Redesigning a minibinder for a Lactobacillus DUF2922 protein

The target is a DUF2922 domain-containing protein from Lactobacillus, possibly a single domain of it: MAETTKALKLTFTNSEGKKSSLTLSKVAKDLTPEIIGQAMEKISQANVFNKEGKDLYISPQGAVYIERTVTDAYTNPEAKDDKQD

The starting minibinder: MSQKIKEIFEAILEKFEEKNLSSAERERLLRMFVSFFVLFELNEDEETKRKIEEGLAELLGKDFESPEELYEEMERVFAKAAGMKIEDEDDED

Predicted structure:
Amino acid sequence: MAETTKALKLTFTNSEGKKSSLTLSKVAKDLTPEIIGQAMEKISQANVFNKEGKDLYISPQGAVYIERTVTDAYTNPEAKDDKQD
Amino acid sequence: MSQKIKEIFEAILEKFEEKNLSSAERERLLRMFVSFFVLFELNEDEETKRKIEEGLAELLGKDFESPEELYEEMERVFAKAAGMKIEDEDDED
Repeated sequence: MAETTKALKLTFTNSEGKKSSLTLSKVAKDLTPEIIGQAMEKISQANVFNKEGKDLYISPQGAVYIERTVTDAYTNPEAKDDKQD
Repeated sequence: MSQKIKEIFEAILEKFEEKNLSSAERERLLRMFVSFFVLFELNEDEETKRKIEEGLAELLGKDFESPEELYEEMERVFAKAAGMKIEDEDDED
């Protein structure tokens, strides 16, 4: 298992004055900060995401990419592989 | 491709027009379309976009009583196809 994933996490201020985030796992790799910022502004202006009476995405705060790489560090040499397709 | 998703949204809107939505419900529906369209365009992977379009097109075969029911299904489509994850409050002290 040697796989790298890259997700985009958009963080907003919610209606309780705290943070709420929206993460996309299959995002384009060449988005610019301008494109991301404009998307977050549109999401906030539409303001349709609500959960338990809380408006989640009132105001954009920022966005980060989260990269995760899984690399084998150890495999027990006595372990037998089950067939995994 | 963006043209196909807009056609799907228009078809959904037509189905809701037959249900005599209130003005507030109609406005919420239109704002939902804007938000999900923005999320759709952030995915540049053509396969992901196709899966989203297929999932949304399947919603045309369902009968929804309110925009809230549609919202739940659209969120599920994006979660499955695009790996969208909505995280509630993240309080890092």

None of these binders has been made or tested, so every structure and binding effect here is a prediction.

1. The first mutant carries V38→P and E89→D, and is predicted to bind worse than the starting design. The binder's V38, in helix 2, rests against target A39, K42 and I43, while E89, in the C-terminal tail, touches target K18. The mutant has no reliable modelled pose. Proline interrupts a helix's backbone hydrogen bonds, making it the likelier culprit.

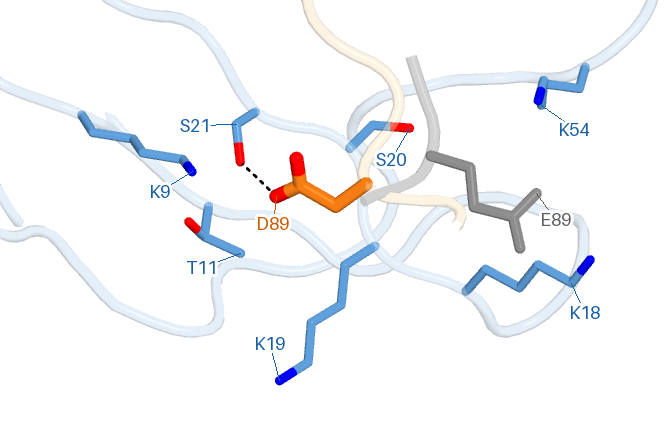
E89→D near target K9, K18 and K19, with the old side chain in gray, the new one in orange and target residues in blue. Dashes in these pictures mark polar contacts in a single prediction; only those that persist from model to model count as bonds in the text.

2. Combining F36→I, L39→I, L42→R and D90→L makes predicted binding far worse. In the starting design, F36 meets target F49, L39 meets target L22, I43 and F49, and L42 sits among target L24, L31 and A39. D90 forms a salt bridge with target K9. No dependable pose emerges, but putting charged arginine into a greasy site is a plausible cause.

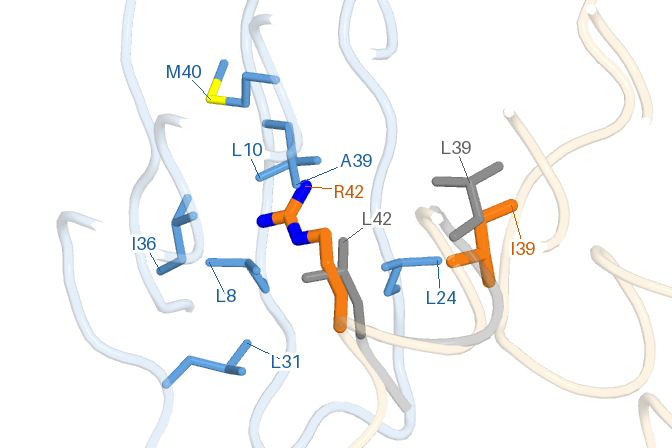
L42→R and L39→I laid onto the earlier pose, with target L24, L31 and A39.

3. With M84→Q and E87→H, predicted binding stays about the same. The polar glutamine gives up methionine's packing on target L22 and L24 and only grazes target S25. Histidine trades a salt bridge to target K9 and a backbone hydrogen bond to S21 for packing on target F49, L56 and Y57, with a hydrogen bond to Y57. These losses and gains in the tail may cancel, and the starting design remains the current lead.

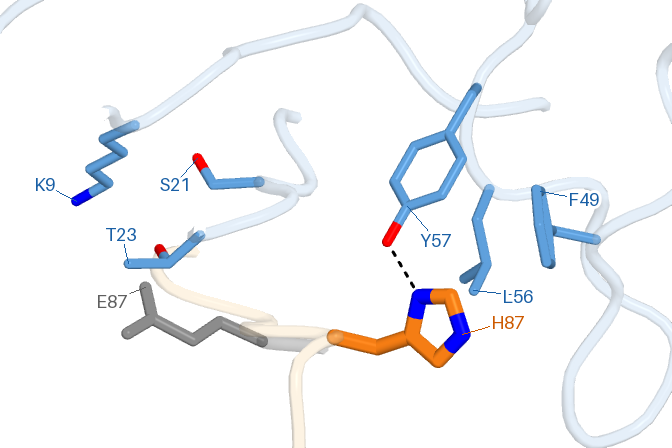
E87→H with target K9, S21, F49, L56 and Y57.

4. The pair M84→G and D90→W is predicted to bind worse. Glycine has no side chain to cover target L22 and L24, and tryptophan has no charge to pair with target K9. Either loss could matter, and the pose is too uncertain to tell them apart.

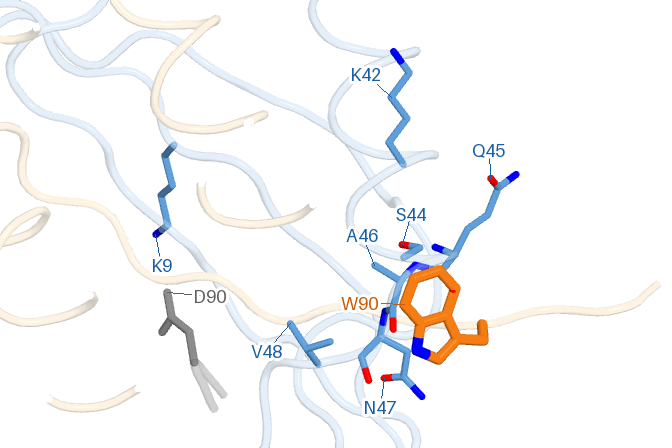
D90→W laid onto the earlier pose, with target K9, Q45 and A46.

5. Next come R31→G, E44→Y, K85→P and E89→I, which together are predicted to bind far worse. The original residues touch target A46, A28, T23 and K18, respectively, and the mutant cannot be placed with confidence. Glycine may loosen helix 2. Proline lacks a backbone NH, so it may disrupt the backbone pairing between the binder's K85 and the target strand at T23.

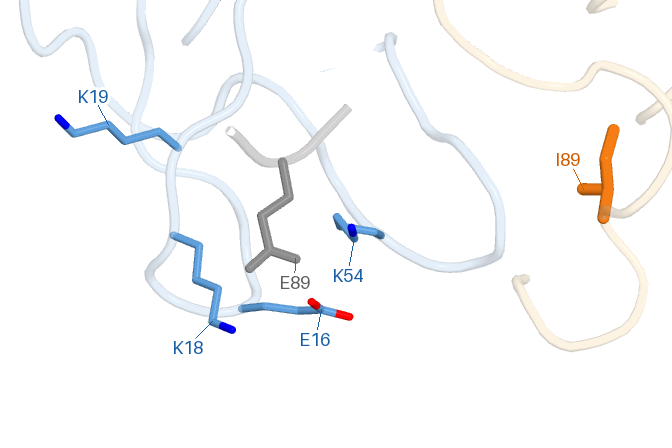
E89→I laid onto the earlier pose, with target K18, K19 and K54.

6. A single replacement in helix 4, Y71→F, is predicted to bind better. Tyrosine packs on target F49, whereas phenylalanine reaches both V48 and F49. Removing the hydroxyl probably suits this nonpolar patch on a target loop. Elsewhere, the binder's R31 gains a hydrogen bond to the backbone of target N47, and E89 a salt bridge to target K9. This mutant becomes the current lead.

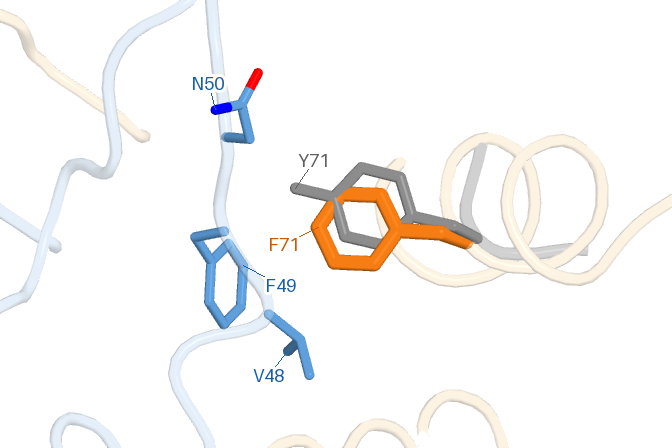
Y71→F beside target V48, F49 and N50.

7. Predicted binding is far worse with D88→G. In the current lead, this tail aspartate hydrogen-bonds to target S20 and forms a salt bridge with K54, despite lying near the target's like-charged E52. Glycine keeps no stable contact. The binder shifts, making some new contacts but losing R31's hydrogen bonds to the target backbone. The aspartate may act as an anchor, and glycine may also leave the tail too flexible.

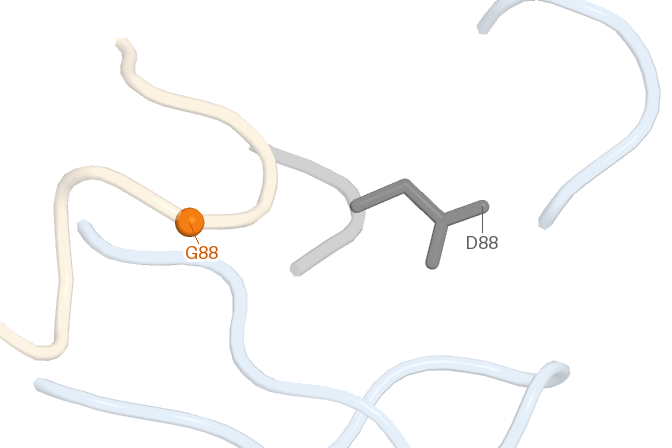
D88→G, with the old binder laid onto the new pose and no target residue close enough to draw.

8. The mutant with M32→V, S35→I, T48→Q and K85→N is predicted to bind far worse than the current lead. V32 still touches target V48, I35 packs on target A46 and F49, and Q48 hydrogen-bonds to target S25 where threonine leaned on K26. But the pose moves, and position 85 now pairs with the backbone of target S21 instead of T23. The binder's F36 also loses target F49, and L39 loses target L22. The new contacts seem a poor exchange for the original fit.

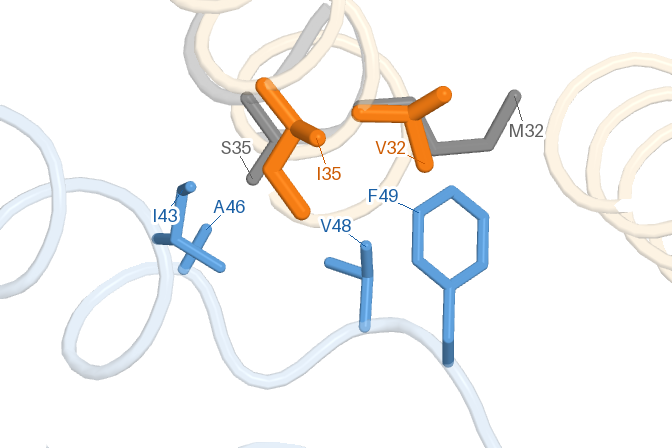
S35→I and M32→V with target I43, A46, V48 and F49.

9. Making R28→A, L39→I, E44→I and T48→W together is predicted to worsen binding. Alanine cannot supply arginine's hydrogen bond to the backbone of target V48. I44 keeps target A28 but loses glutamate's contacts with K26 and K29. I39 swaps target I43 for L24, and W48 touches target K26 as threonine did. The lost hydrogen bonds may be responsible, though no replacement is isolated.

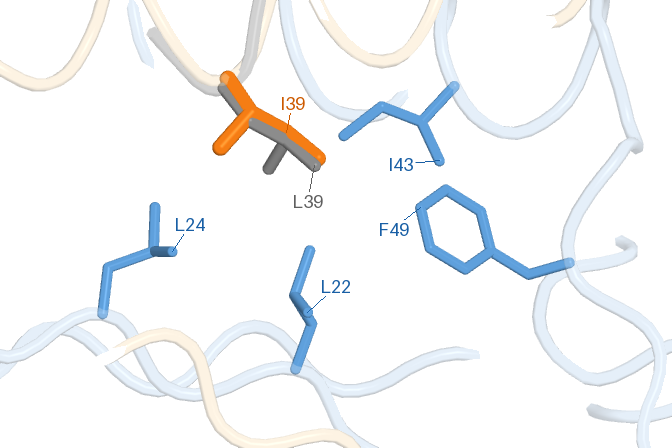
L39→I among target L22, L24, I43 and F49.

10. On its own, E44→S leaves predicted binding essentially unchanged. This residue sits in the loop after helix 2, where serine keeps the contact with target A28 but drops the one with K29 and the backbone hydrogen bond to K26. Those appear to contribute little here, and the current lead keeps its glutamate.

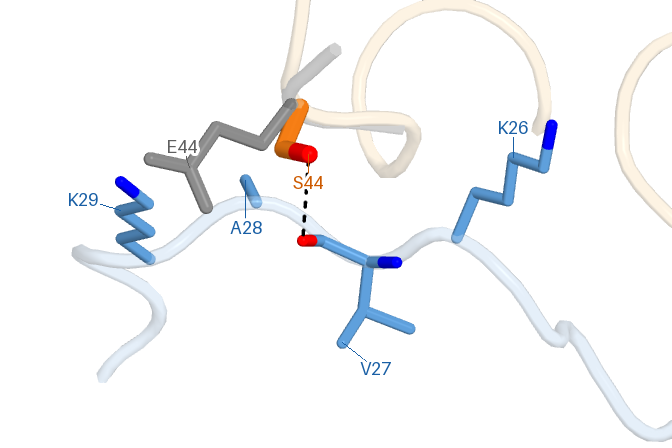
E44→S beside target K26, V27, A28 and K29.

11. D91→E also makes little difference to predicted binding. The aspartate forms a salt bridge with target K19, while the longer glutamate finds no lasting partner. An exposed charge pair near the end of a chain is often worth little, which may be the case here. The replacement is not kept.

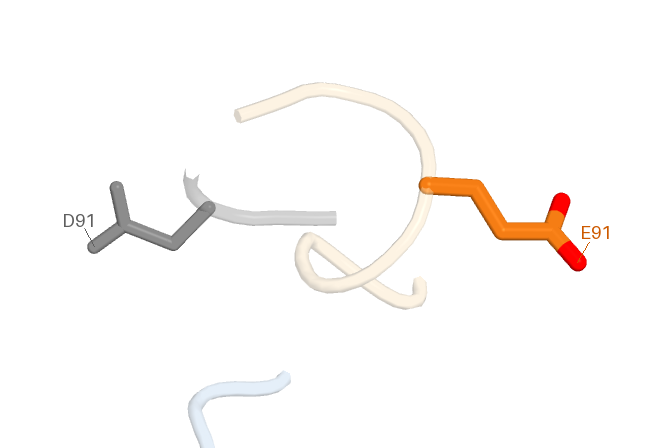
D91→E, with the old binder laid onto the new pose and no target residue within drawing range.

12. With K4→R, E75→V, E87→P and E89→Y, the binder is predicted to bind better. Position 4, in helix 1, stays off the interface. V75, in helix 4, gives up a salt bridge to target K51 and brushes F49. P87 loses the hydrogen bonds to target S21, and Y89 loses those links that glutamate made to target K9 and K19. Meanwhile, the binder's E44 reaches target L31 and D88 pairs with target K51. With so much lost, the contacts do not readily explain the gain. All four replacements pass into the current lead.

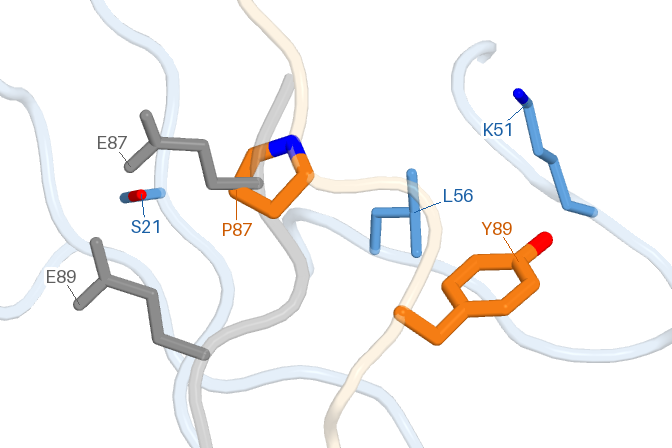
E89→Y and E87→P, with the old binder laid onto the new pose, near target S21, K51 and L56.

13. E44→S, made in this new background, is predicted to bind worse. Glutamate now packs on target L31. Serine lets go of it, although it hydrogen-bonds to the backbone of target K26 and V27 and touches A28. The longer side chain's reach to L31 may be worth more, which would explain why the same replacement was neutral before that contact formed.

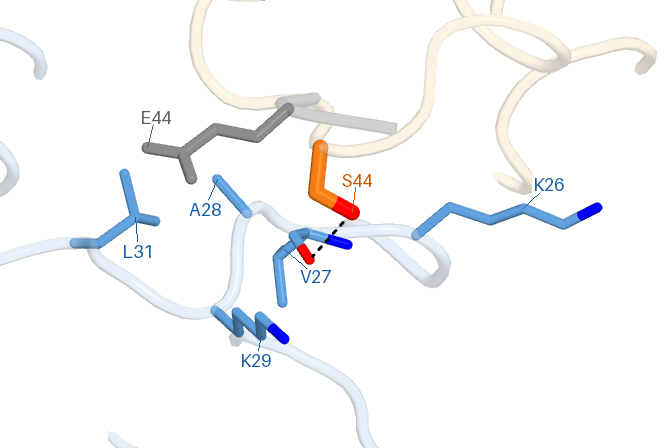
E44→S with target K26, V27, A28 and L31.

14. The combination N43→D, F71→L, A82→V and M84→F is far worse for predicted binding. In the current lead, N43 skims target L24, K26 and V27, and F71 covers target V48 and F49. A82 pairs with the backbone of target S25, and M84 lies on target L22 and L24. The mutant yields no trustworthy pose. Losing the ring at 71, or crowding the target strand with larger residues at 82 and 84, could account for it.

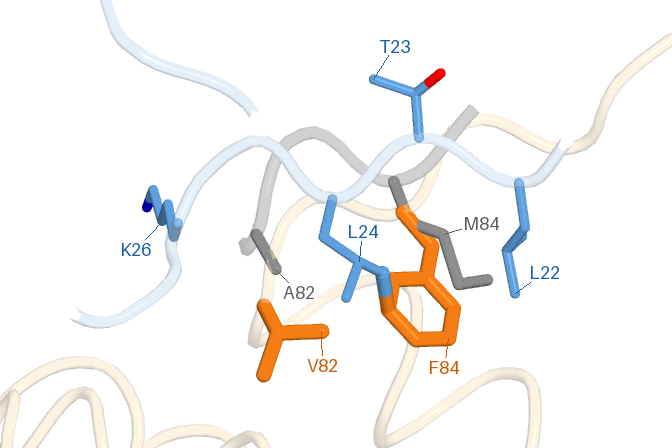
M84→F and A82→V with target L22, T23, L24 and K26.

15. Trimming two side chains with V38→A and F78→L gives worse predicted binding. A38 still touches target A39 and K42 but falls short of I43. The binder's L42 gains contacts, while E44 loses target L31. Position 78, in helix 4, has no consistent target contact either way. The cost could come from thinner packing on the target helix or from a change within the binder's own fold.

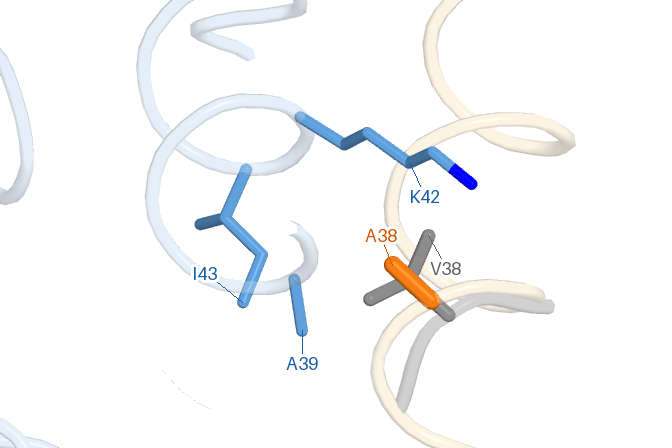
V38→A facing target A39, K42 and I43.

16. Two helix 2 replacements, V34→I and L39→I, are predicted to bind better. I39 keeps leucine's contacts with target L22, I43 and F49 and adds L24, suggesting a fuller fit between the target's strand and helix. Position 34 makes no stable contact before or after, but could help indirectly. L39→I also appeared in mutants 2 and 9, where its companions may have masked any benefit. The pair joins the current lead.

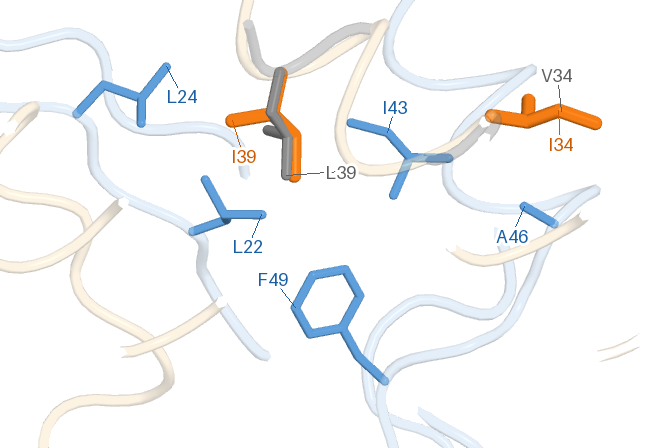
L39→I and V34→I with target L22, L24, I43, A46 and F49.

17. Predicted binding is worse with R28→F and E44→S. Phenylalanine packs on target V48 but cannot hydrogen-bond to its backbone as arginine does. E44 by now lies against target K29 and L31 and forms a salt bridge with K29, whereas serine only grazes A28. Given mutant 13, the serine alone might explain the result.

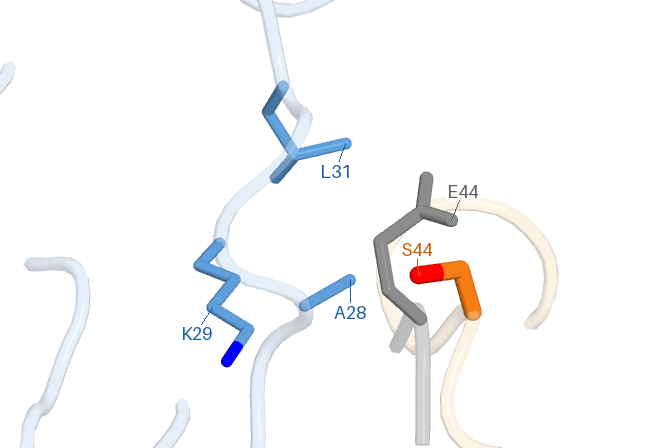
E44→S near target A28, K29 and L31.

18. Together, F36→W, L42→R, V75→L and A81→V are predicted to bind far worse. F36 packs on target F49 and L42 on target L24, L31 and A39, while V75 and A81 lightly touch target F49 and K26, respectively. No reliable pose is found. As in mutant 2, arginine in leucine's hydrophobic site is a suspect, but both mutants also replace F36.

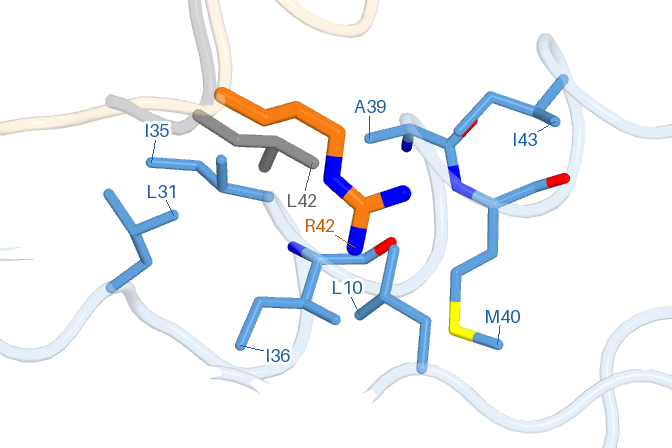
L42→R laid onto the earlier pose, with target L31, I36, A39 and I43.

19. The mutant with S35→A and E44→S is predicted to bind worse. Position 35 makes only glancing contacts with target A46, V48 and F49 either way, and alanine loses a faint one with I43. S44 settles on target A28, giving up L31 and the K29 salt bridge. That seems the larger loss, and the current lead stands.

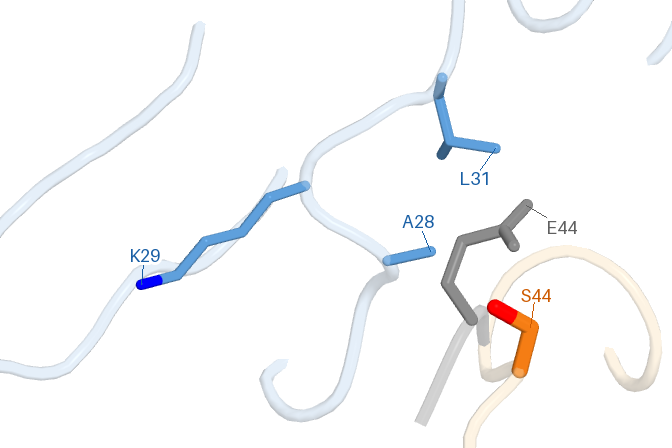
E44→S beside target A28, K29 and L31.

The best design overall is mutant 16, which carries K4→R, V34→I, L39→I, Y71→F, E75→V, E87→P and E89→Y. It has a confidently modelled interface and is predicted to bind far better than the start.

Its sequence: MSQRIKEIFEAILEKFEEKNLSSAERERLLRMFISFFVIFELNEDEETKRKIEEGLAELLGKDFESPEELFEEMVRVFAKAAGMKIPDYDDED

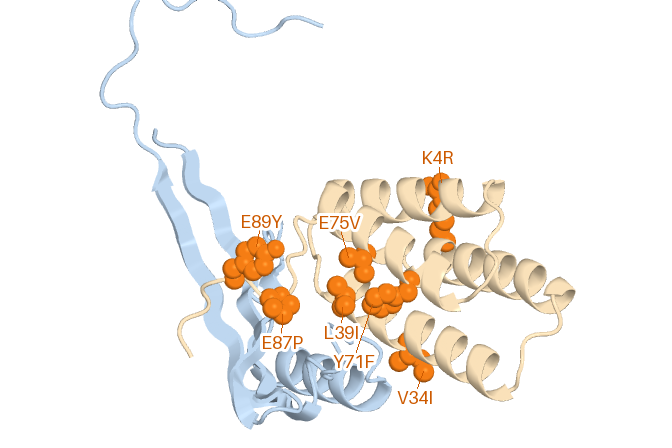
The final complex, with the target in pale blue, the binder in pale orange and side chains that differ from the start as orange spheres.

What does this target want? The predictions favor a hydrophobic face on binder helix 2: V38 against the target helix, I39 among target L22, L24, I43 and F49, and L42 against target L24, L31 and A39. The target's V48–F49 loop is covered by the binder's M32, F36 and F71, and phenylalanine is preferred to tyrosine at 71.

Around that core, the modelled binder uses R28 to hydrogen-bond to the backbone of target V48, and R31 to pack on target A46. A long, acidic E44 is favored over serine once it can reach target L31 and K29. The binder's A82 and K85 pair backbone to backbone with target T23, S25 and K26, while M84 and I86 add nonpolar packing.

The predictions argue most directly against glycine at binder position 88 and, in the later designs, serine at 44. Less certainly, because these came with other replacements, they disfavor proline or glycine in helix 2, arginine at 42, a smaller side chain at 38 and disruption of the backbone pairing at 85. Tail salt bridges from positions 87, 89 and 91 appear dispensable.